Interviewer: The target is a Streptomyces protein of peptidase inhibitor family I36.

Target sequence: MRFRRTVGAAGAALAVAATTLTLAPSASAAKADCPRGYVCVWDTPSFEGEPTRMSQGDIETNLTSNTGIRIYNNGVHHQNADHIWYRVTKGDGEVVEGCPHYPPDTPNYRTVSGPVTFEWARWGGEC

Starting minibinder: QMHMLQADGKMAYRDANGKYYVSDDPKNPAAGREVTHDEALAFLRKHFGPEVTAFFERRFPKAA

In silico complex, binder last:
Amino acid sequence: MRFRRTVGAAGAALAVAATTLTLAPSASAAKADCPRGYVCVWDTPSFEGEPTRMSQGDIETNLTSNTGIRIYNNGVHHQNADHIWYRVTKGDGEVVEGCPHYPPDTPNYRTVSGPVTFEWARWGGEC
Amino acid sequence: QMHMLQADGKMAYRDANGKYYVSDDPKNPAAGREVTHDEALAFLRKHFGPEVTAFFERRFPKAA
């Protein structure tokens, strides 16, 4: 049950362009669902939909996906606790790790496509 | 897919069947206890604060 409630602009009169606006809601709105100070994980390789994990602290619960995952660091500066270190295991057994930065620096999110298991995400220092 | 929220050493989650749980052990979701929607909201207000509670209310509104 995703939030997608834009009551369509009722501008049936003139707003021809307003109707096309409702067709492209998207990944940016879902990214905004991640609260400041949190790490969030989607069970898709994009920001579509709601995060399936939202955590102020470390995430130690596994998450599997047949299509991929995206991990977003929406944290703030804290010495030694403002990068999100993560591990993902791909379907072929390959391990992918990284440490996205807190915003506005980049990269502040990472994507792993394909069948994967997200293993953990832990706040840490610079990579 | 299960949705999990974690803060302050606590976890609140909703399973694929729409049941709600709370836990004091974020590393072990099997230790969670089933709660009503109202109890989940009270837990969130107490431990997670207003921003996360408001997100939960928008995303998982109380039925009927």

Designer: None of these binders has been made or tested; every structure and outcome is a computed prediction.

Interviewer: Binder F55, on helix 2, rests against target D33 and M54. Is F55->Q worth pursuing?

Designer: Not for binding, which is predicted to be about unchanged. Glutamine keeps both contacts and hydrogen-bonds to the target's D33 backbone, while binder V52 leaves target Y38. The gain and loss may cancel.

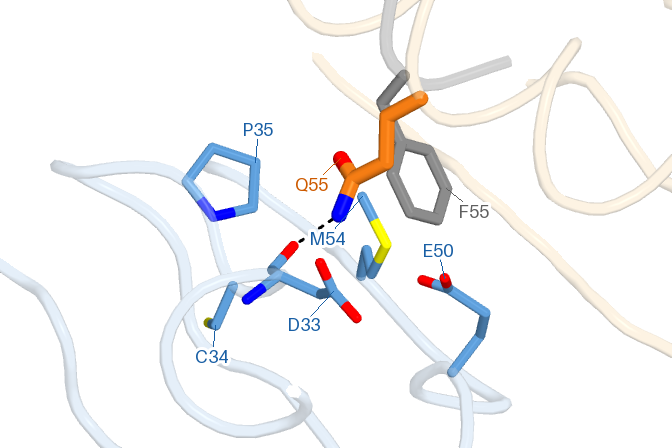
F55->Q, with the old side chain gray, the new one orange, and target residues including D33 and M54 blue. These views use one predicted model apiece and draw its polar contacts as dashes; the discussion ignores those that don't recur across predictions.

Interviewer: Binder L5, in strand 1, touches target M54. Is binding gained or reduced with L5->I?

Designer: Gained, by a large predicted margin, and this becomes the current lead. Isoleucine still touches M54, and binder F60 now meets target E50. Beta-branched residues favor strands, so isoleucine may steady this one against the target's.

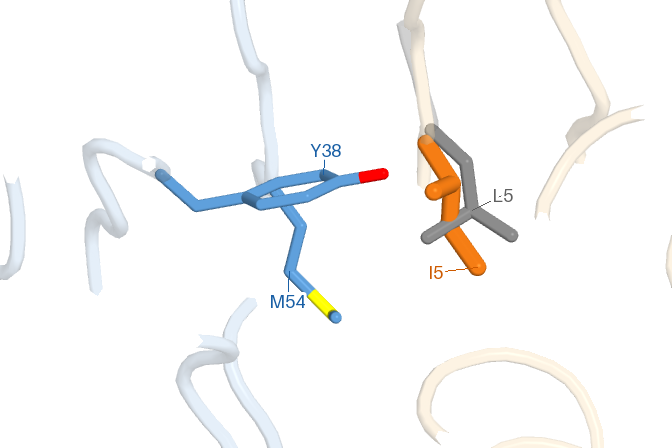
L5->I beside target Y38 and M54.

Interviewer: Binder F55 now contacts target D33, E50, P51 and M54. Characterise the outcome of F55->L.

Designer: Greatly impaired binding, as modelled. Leucine keeps only D33, and binder M4 and E51 lose target T61 and P35, respectively. Since glutamine is tolerated in the starting design, reach and shape may matter more than hydrophobicity.

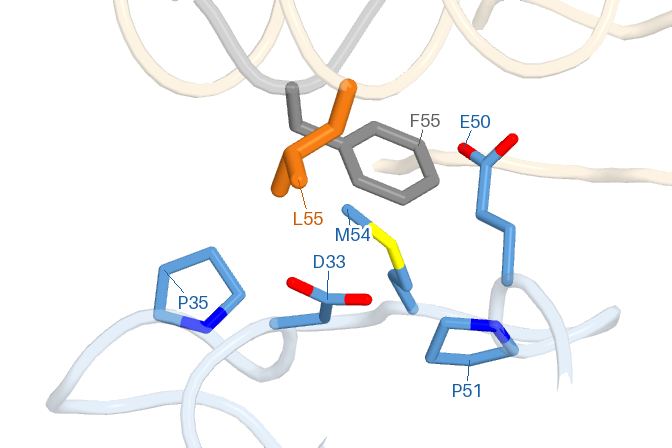
F55->L among target D33, E50, P51 and M54.

Interviewer: Binder M4 pairs its backbone with target T52 and M54 and lies against R53 and T61. Binder E51, on helix 2, touches target P35. Is M4->D/E51->R worth pursuing?

Designer: No, predicted binding is far worse, with no reliable bound arrangement. Aspartate is a poor strand former and may disturb the pairing, though either change could be responsible.

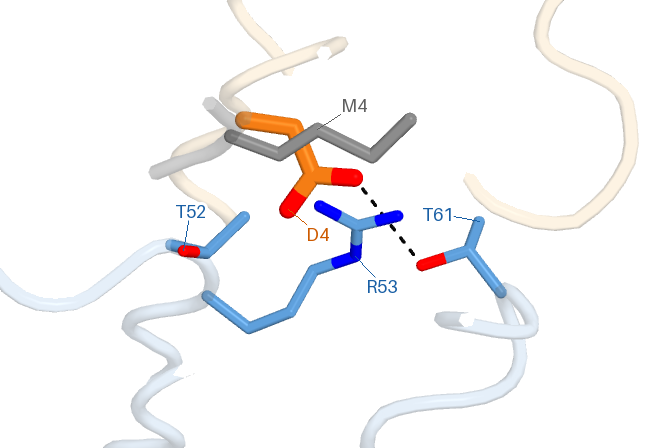
M4->D near target T52, R53 and T61.

Interviewer: Is binding gained or reduced with M4->K alone, at that same strand position?

Designer: Sharply reduced, in the prediction. Backbone pairing survives, but lysine loses target T61 and puts a positive charge near target R53. Lost packing and repulsion probably both contribute.

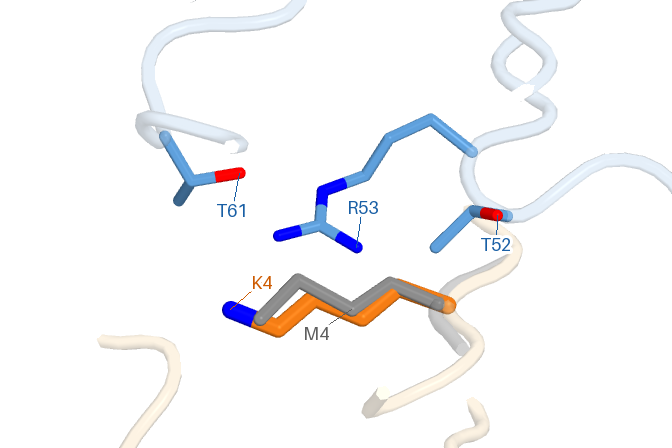
M4->K near target T52, R53 and T61.

Interviewer: Binder M2, in the opening loop, hydrogen-bonds through its backbone to target R53. How would you characterise M2->I?

Designer: Essentially unchanged predicted binding. The bond persists, and binder Q1 adds packing against target D43. A backbone contact plausibly depends little on the side chain.

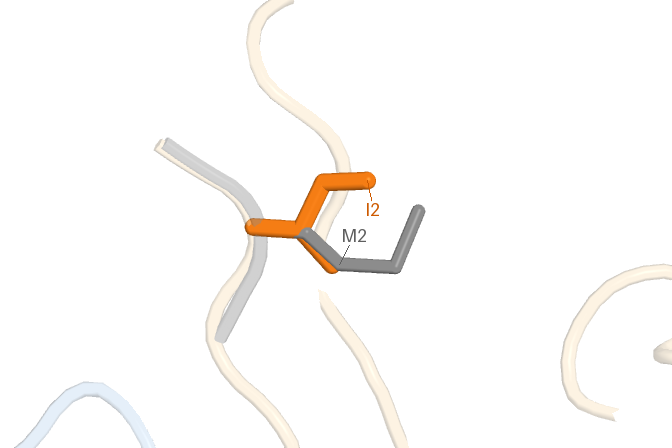
M2->I, with no target residue close enough to draw.

Interviewer: Binder V52, on helix 2, only grazes target P35 and Y38. Is V52->A worth pursuing?

Designer: Not for binding; the prediction is about the same. Alanine grazes the same pair, and binder R59 settles against target D33. Valine's extra bulk apparently adds little.

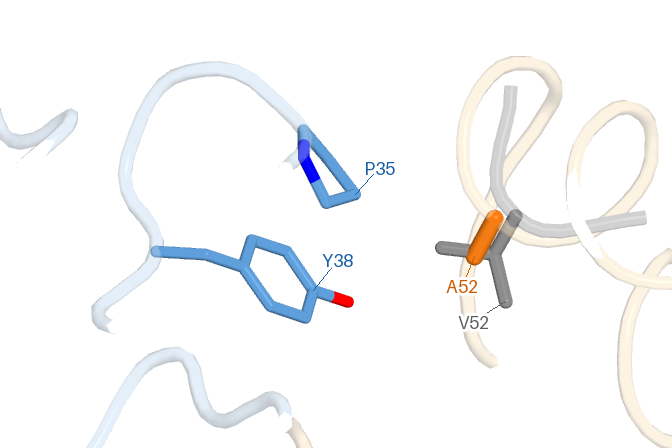
V52->A beside target P35 and Y38.

Interviewer: M4->E/F55->W alters the binder's strand residue beside target R53 and T61, and its ring over target D33, E50, P51 and M54. Is binding gained or reduced?

Designer: Heavily reduced, as computed. Glutamate gains a salt bridge to target R53 and a hydrogen bond to T61, but tryptophan loses E50 and P51. Binder H3 and F60 also lose packing against target E50, while binder R59 switches its salt bridge from target D33 to E50. Lost packing may outweigh the new bonds, but neither change is isolated.

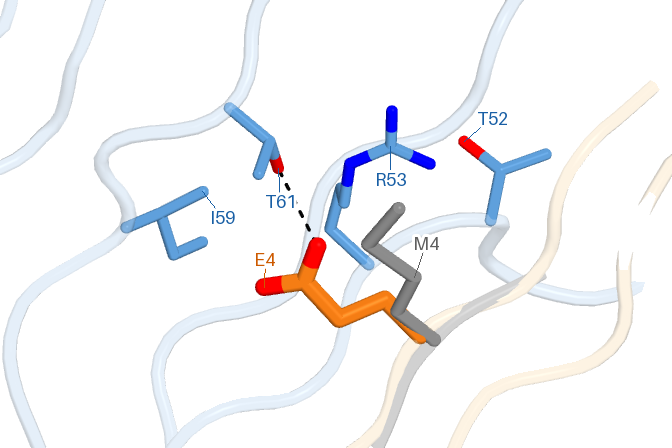
M4->E among target T52, R53, I59 and T61.

Interviewer: Binder Q1 hydrogen-bonds to target D43 and T64 and touches T52 and L63. Binder Q6, in strand 1, pairs its backbone with target M54 and Q56 and hydrogen-bonds to S55 and D58. Characterise Q1->Y/Q6->V.

Designer: Severely impaired predicted binding, with no dependable placement of the binder. Removing both amides may cost the hydrogen bonds securing each end of the strand.

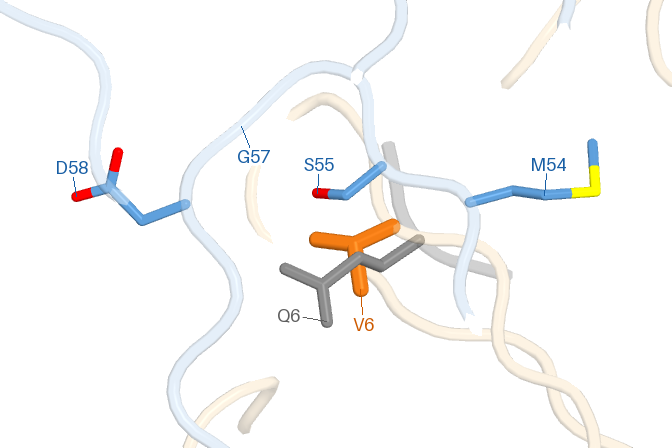
Q6->V near target M54, S55 and D58.

Interviewer: Binder R59, on helix 2, forms a salt bridge with target D33 and touches E50. Is R59->Y worth pursuing?

Designer: Not for binding, which is expected to stay level. Tyrosine hydrogen-bonds to target D33 and lies against D33, G49 and E50. That may offset losing the bridge, along with binder Q1's contact with target L63 and binder E51's with target P35.

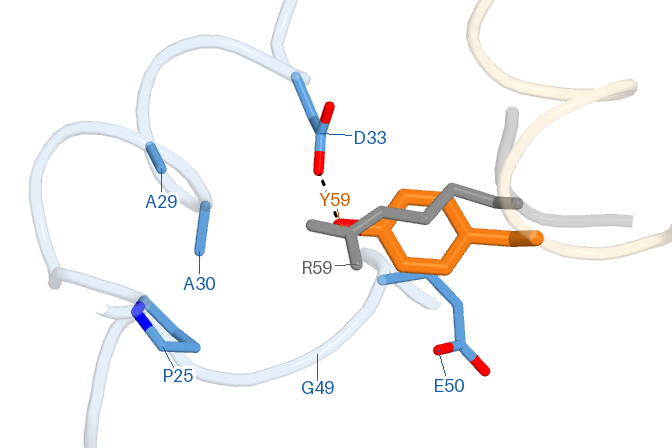
R59->Y near target D33, G49 and E50.

Interviewer: Binder Q6 bonds to target S55 and D58, and its neighbour A7 touches target Q56. Is binding gained or reduced with Q6->R/A7->V?

Designer: Greatly reduced, by prediction, and no convincing complex emerges. Larger side chains might crowd this end of the strand, but their separate effects are unknown.

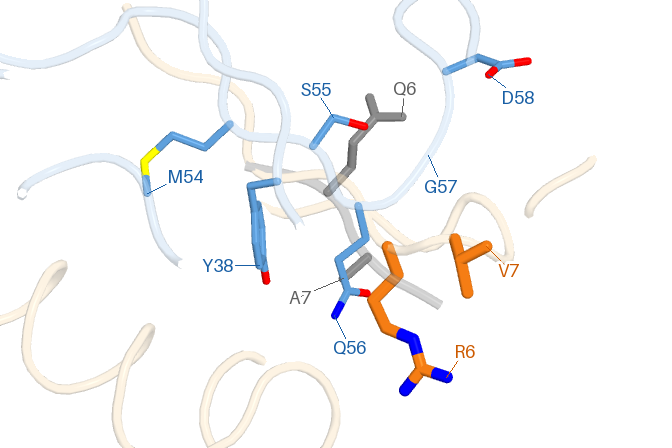
Q6->R/A7->V beside target S55, Q56 and D58.

Interviewer: Characterise V52->F, where the binder lightly brushes target P35 and Y38.

Designer: Strongly impaired binding is predicted, without a trustworthy pose. Alanine is tolerated here, so the likely problem is too little room for a ring. Light contact need not mean free space.

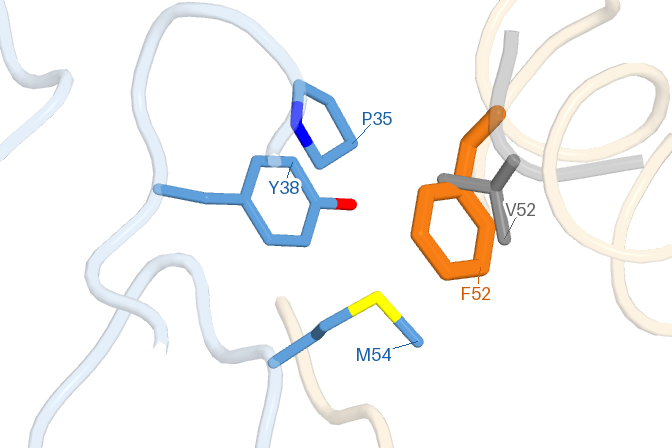
V52->F near target P35, Y38 and M54.

Interviewer: Q6->L/F60->N replaces the binder's amide at target S55 and D58, and its loop residue against target E50. Is it worth pursuing?

Designer: No, it is modelled to bind far worse, and its placement is uncertain. Leucine cannot make side-chain hydrogen bonds and asparagine offers less packing surface; either could matter.

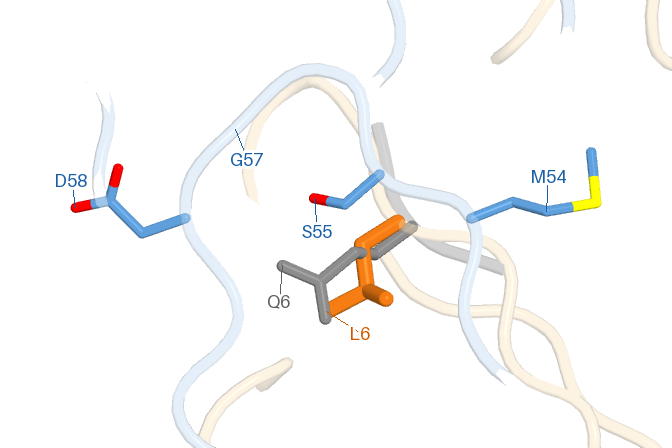
Q6->L near target M54, S55 and D58.

Interviewer: Q6->R/F55->E replaces that same amide and the binder's ring over target D33, E50, P51 and M54. Is binding gained or reduced?

Designer: Much reduced, in the prediction, with no reliable contacts to read. Target D33 and E50 might repel glutamate, though arginine could also be at fault.

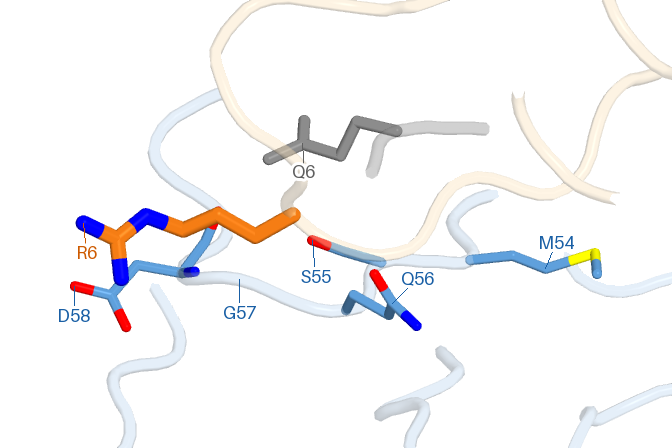
Q6->R, with the variant laid onto the earlier design's pose, near target S55, Q56 and D58.

Interviewer: On binder helix 1, R45 has no consistent target contact and F48 just brushes target Y38. Characterise R45->K/F48->M.

Designer: Improved predicted binding, so both changes join I5 in the current lead. Lysine still lacks a consistent contact, and methionine still just brushes Y38. The contacts don't explain the gain or show which change supplies it.

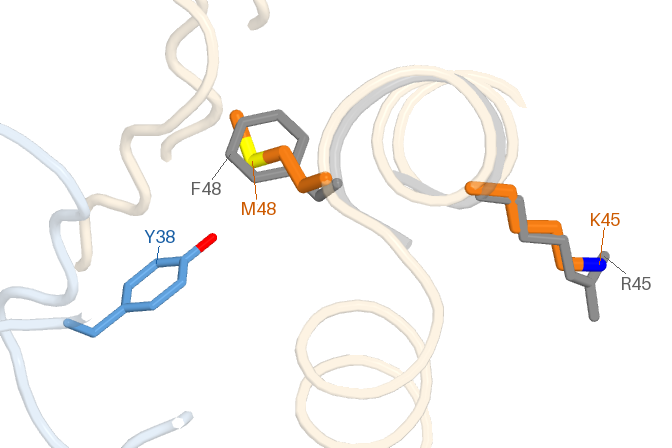
R45->K/F48->M with target Y38.

Interviewer: Binder F55 still covers target D33, E50, P51 and M54, and binder F60 touches E50 too. Is F55->K/F60->M worth pursuing?

Designer: No, computed binding is far worse. Lysine gains a salt bridge and a hydrogen bond with target D33 and touches P35 and M54, but loses E50 and P51. Methionine makes no lasting contact. The charge pair seemingly cannot replace the two rings' packing.

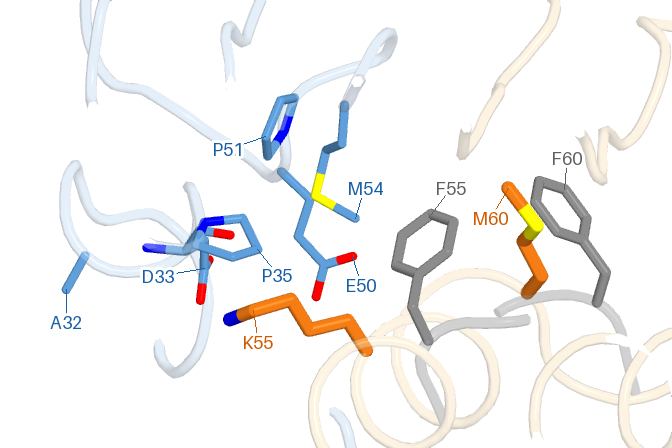
F55->K/F60->M among target D33, P35, E50, P51 and M54.

Interviewer: Binder Q1 bonds to target D43 and T64, while binder A7 touches target Q56. Is binding gained or reduced with Q1->W/A7->S?

Designer: Reduced, by a large predicted margin. Serine hydrogen-bonds to Q56, but tryptophan finds no stable hold on the target. Losing glutamine's contacts seems the likelier cause, though serine isn't cleared.

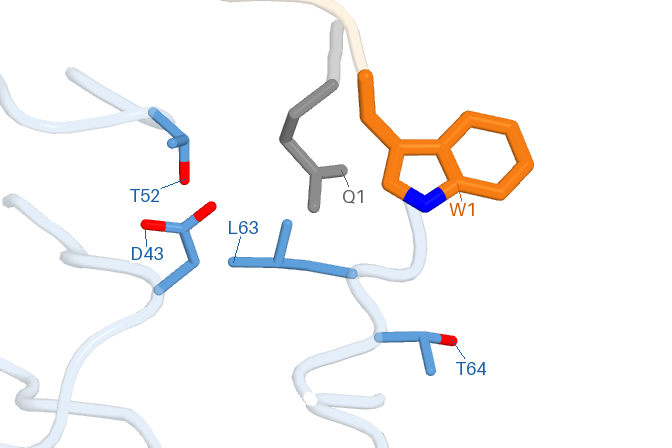
Q1->W near target D43, T52, L63 and T64.

Interviewer: Binder I5 touches target M54, and binder Q6 bonds to target S55 and D58. Characterise I5->Y/Q6->F.

Designer: Roughly unchanged binding, as modelled, so the current lead stays. Tyrosine keeps target M54; phenylalanine retains the backbone pairing and lies against target S55, I59 and T61. Binder K27 and M48 gain contacts with target E60 and Y38, respectively, while binder R59 loses its salt bridge and F60 its packing. New packing may compensate for glutamine's lost hydrogen bonds.

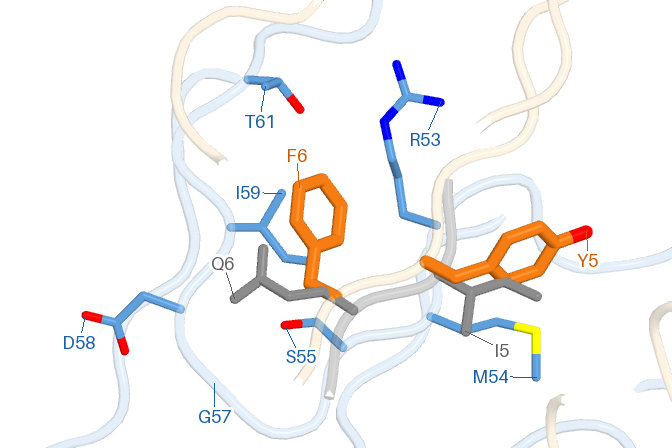
I5->Y/Q6->F beside target M54, S55, I59 and T61.

Interviewer: Q6->H/R59->K alters the binder's partner for target S55 and D58, and its salt bridge to target D33. Is it worth pursuing?

Designer: No, it is predicted to bind worse. Both replacements keep the old contacts, histidine adds target G57, and binder D8's backbone bonds to target Q56. The contacts leave this decline unexplained.

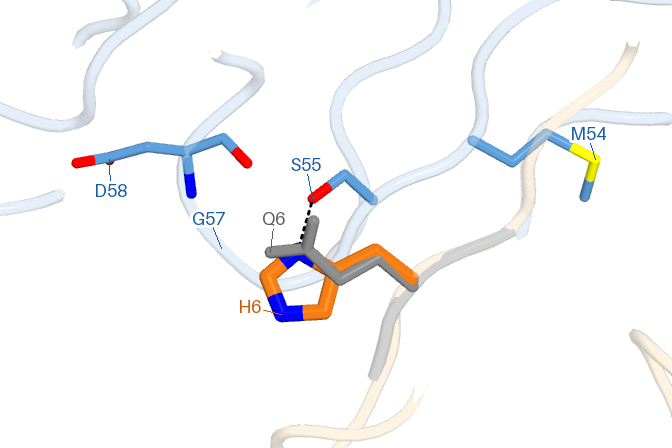
Q6->H near target S55, G57 and D58.

Interviewer: Which design is best overall?

Designer: The one carrying L5->I/R45->K/F48->M, with a confidently modelled interface and far better predicted binding than the start.

Final sequence: QMHMIQADGKMAYRDANGKYYVSDDPKNPAAGREVTHDEALAFLKKHMGPEVTAFFERRFPKAA

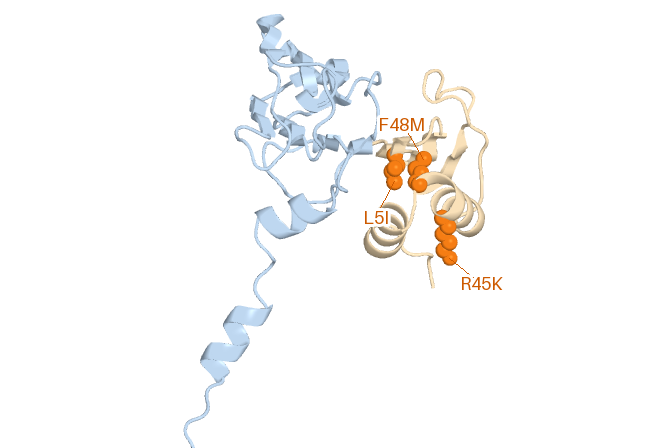
The final complex, with the target pale blue, the binder pale orange, and the side chains from L5->I/R45->K/F48->M as orange spheres.

Interviewer: What does this target want from a binder?

Designer: The predictions favor a binder strand whose positions 4 and 6 pair with the backbone of target T52, M54 and Q56. Along it, they favor uncharged methionine at 4, against target R53 and T61, and isoleucine at 5, against target M54. Glutamines at 1 and 6 supply hydrogen bonds at either end, although phenylalanine at 6 is tolerated alongside tyrosine at 5.

Beside the strand, they favor binder F55 spanning target D33, E50, P51 and M54, with binder F60 against E50. Binder R58 and R59 form salt bridges with target D33, though tyrosine serves about as well at 59. Binder position 52 is best kept small, and K45 and M48 are favored as a pair.

In the binder, the predictions argue against lysine at 4, phenylalanine at 52 and leucine at 55. Less certainly, because the evidence comes from paired changes, they discourage acids at 4, aromatics at 1, charges at 55, and giving up existing packing for a new salt bridge.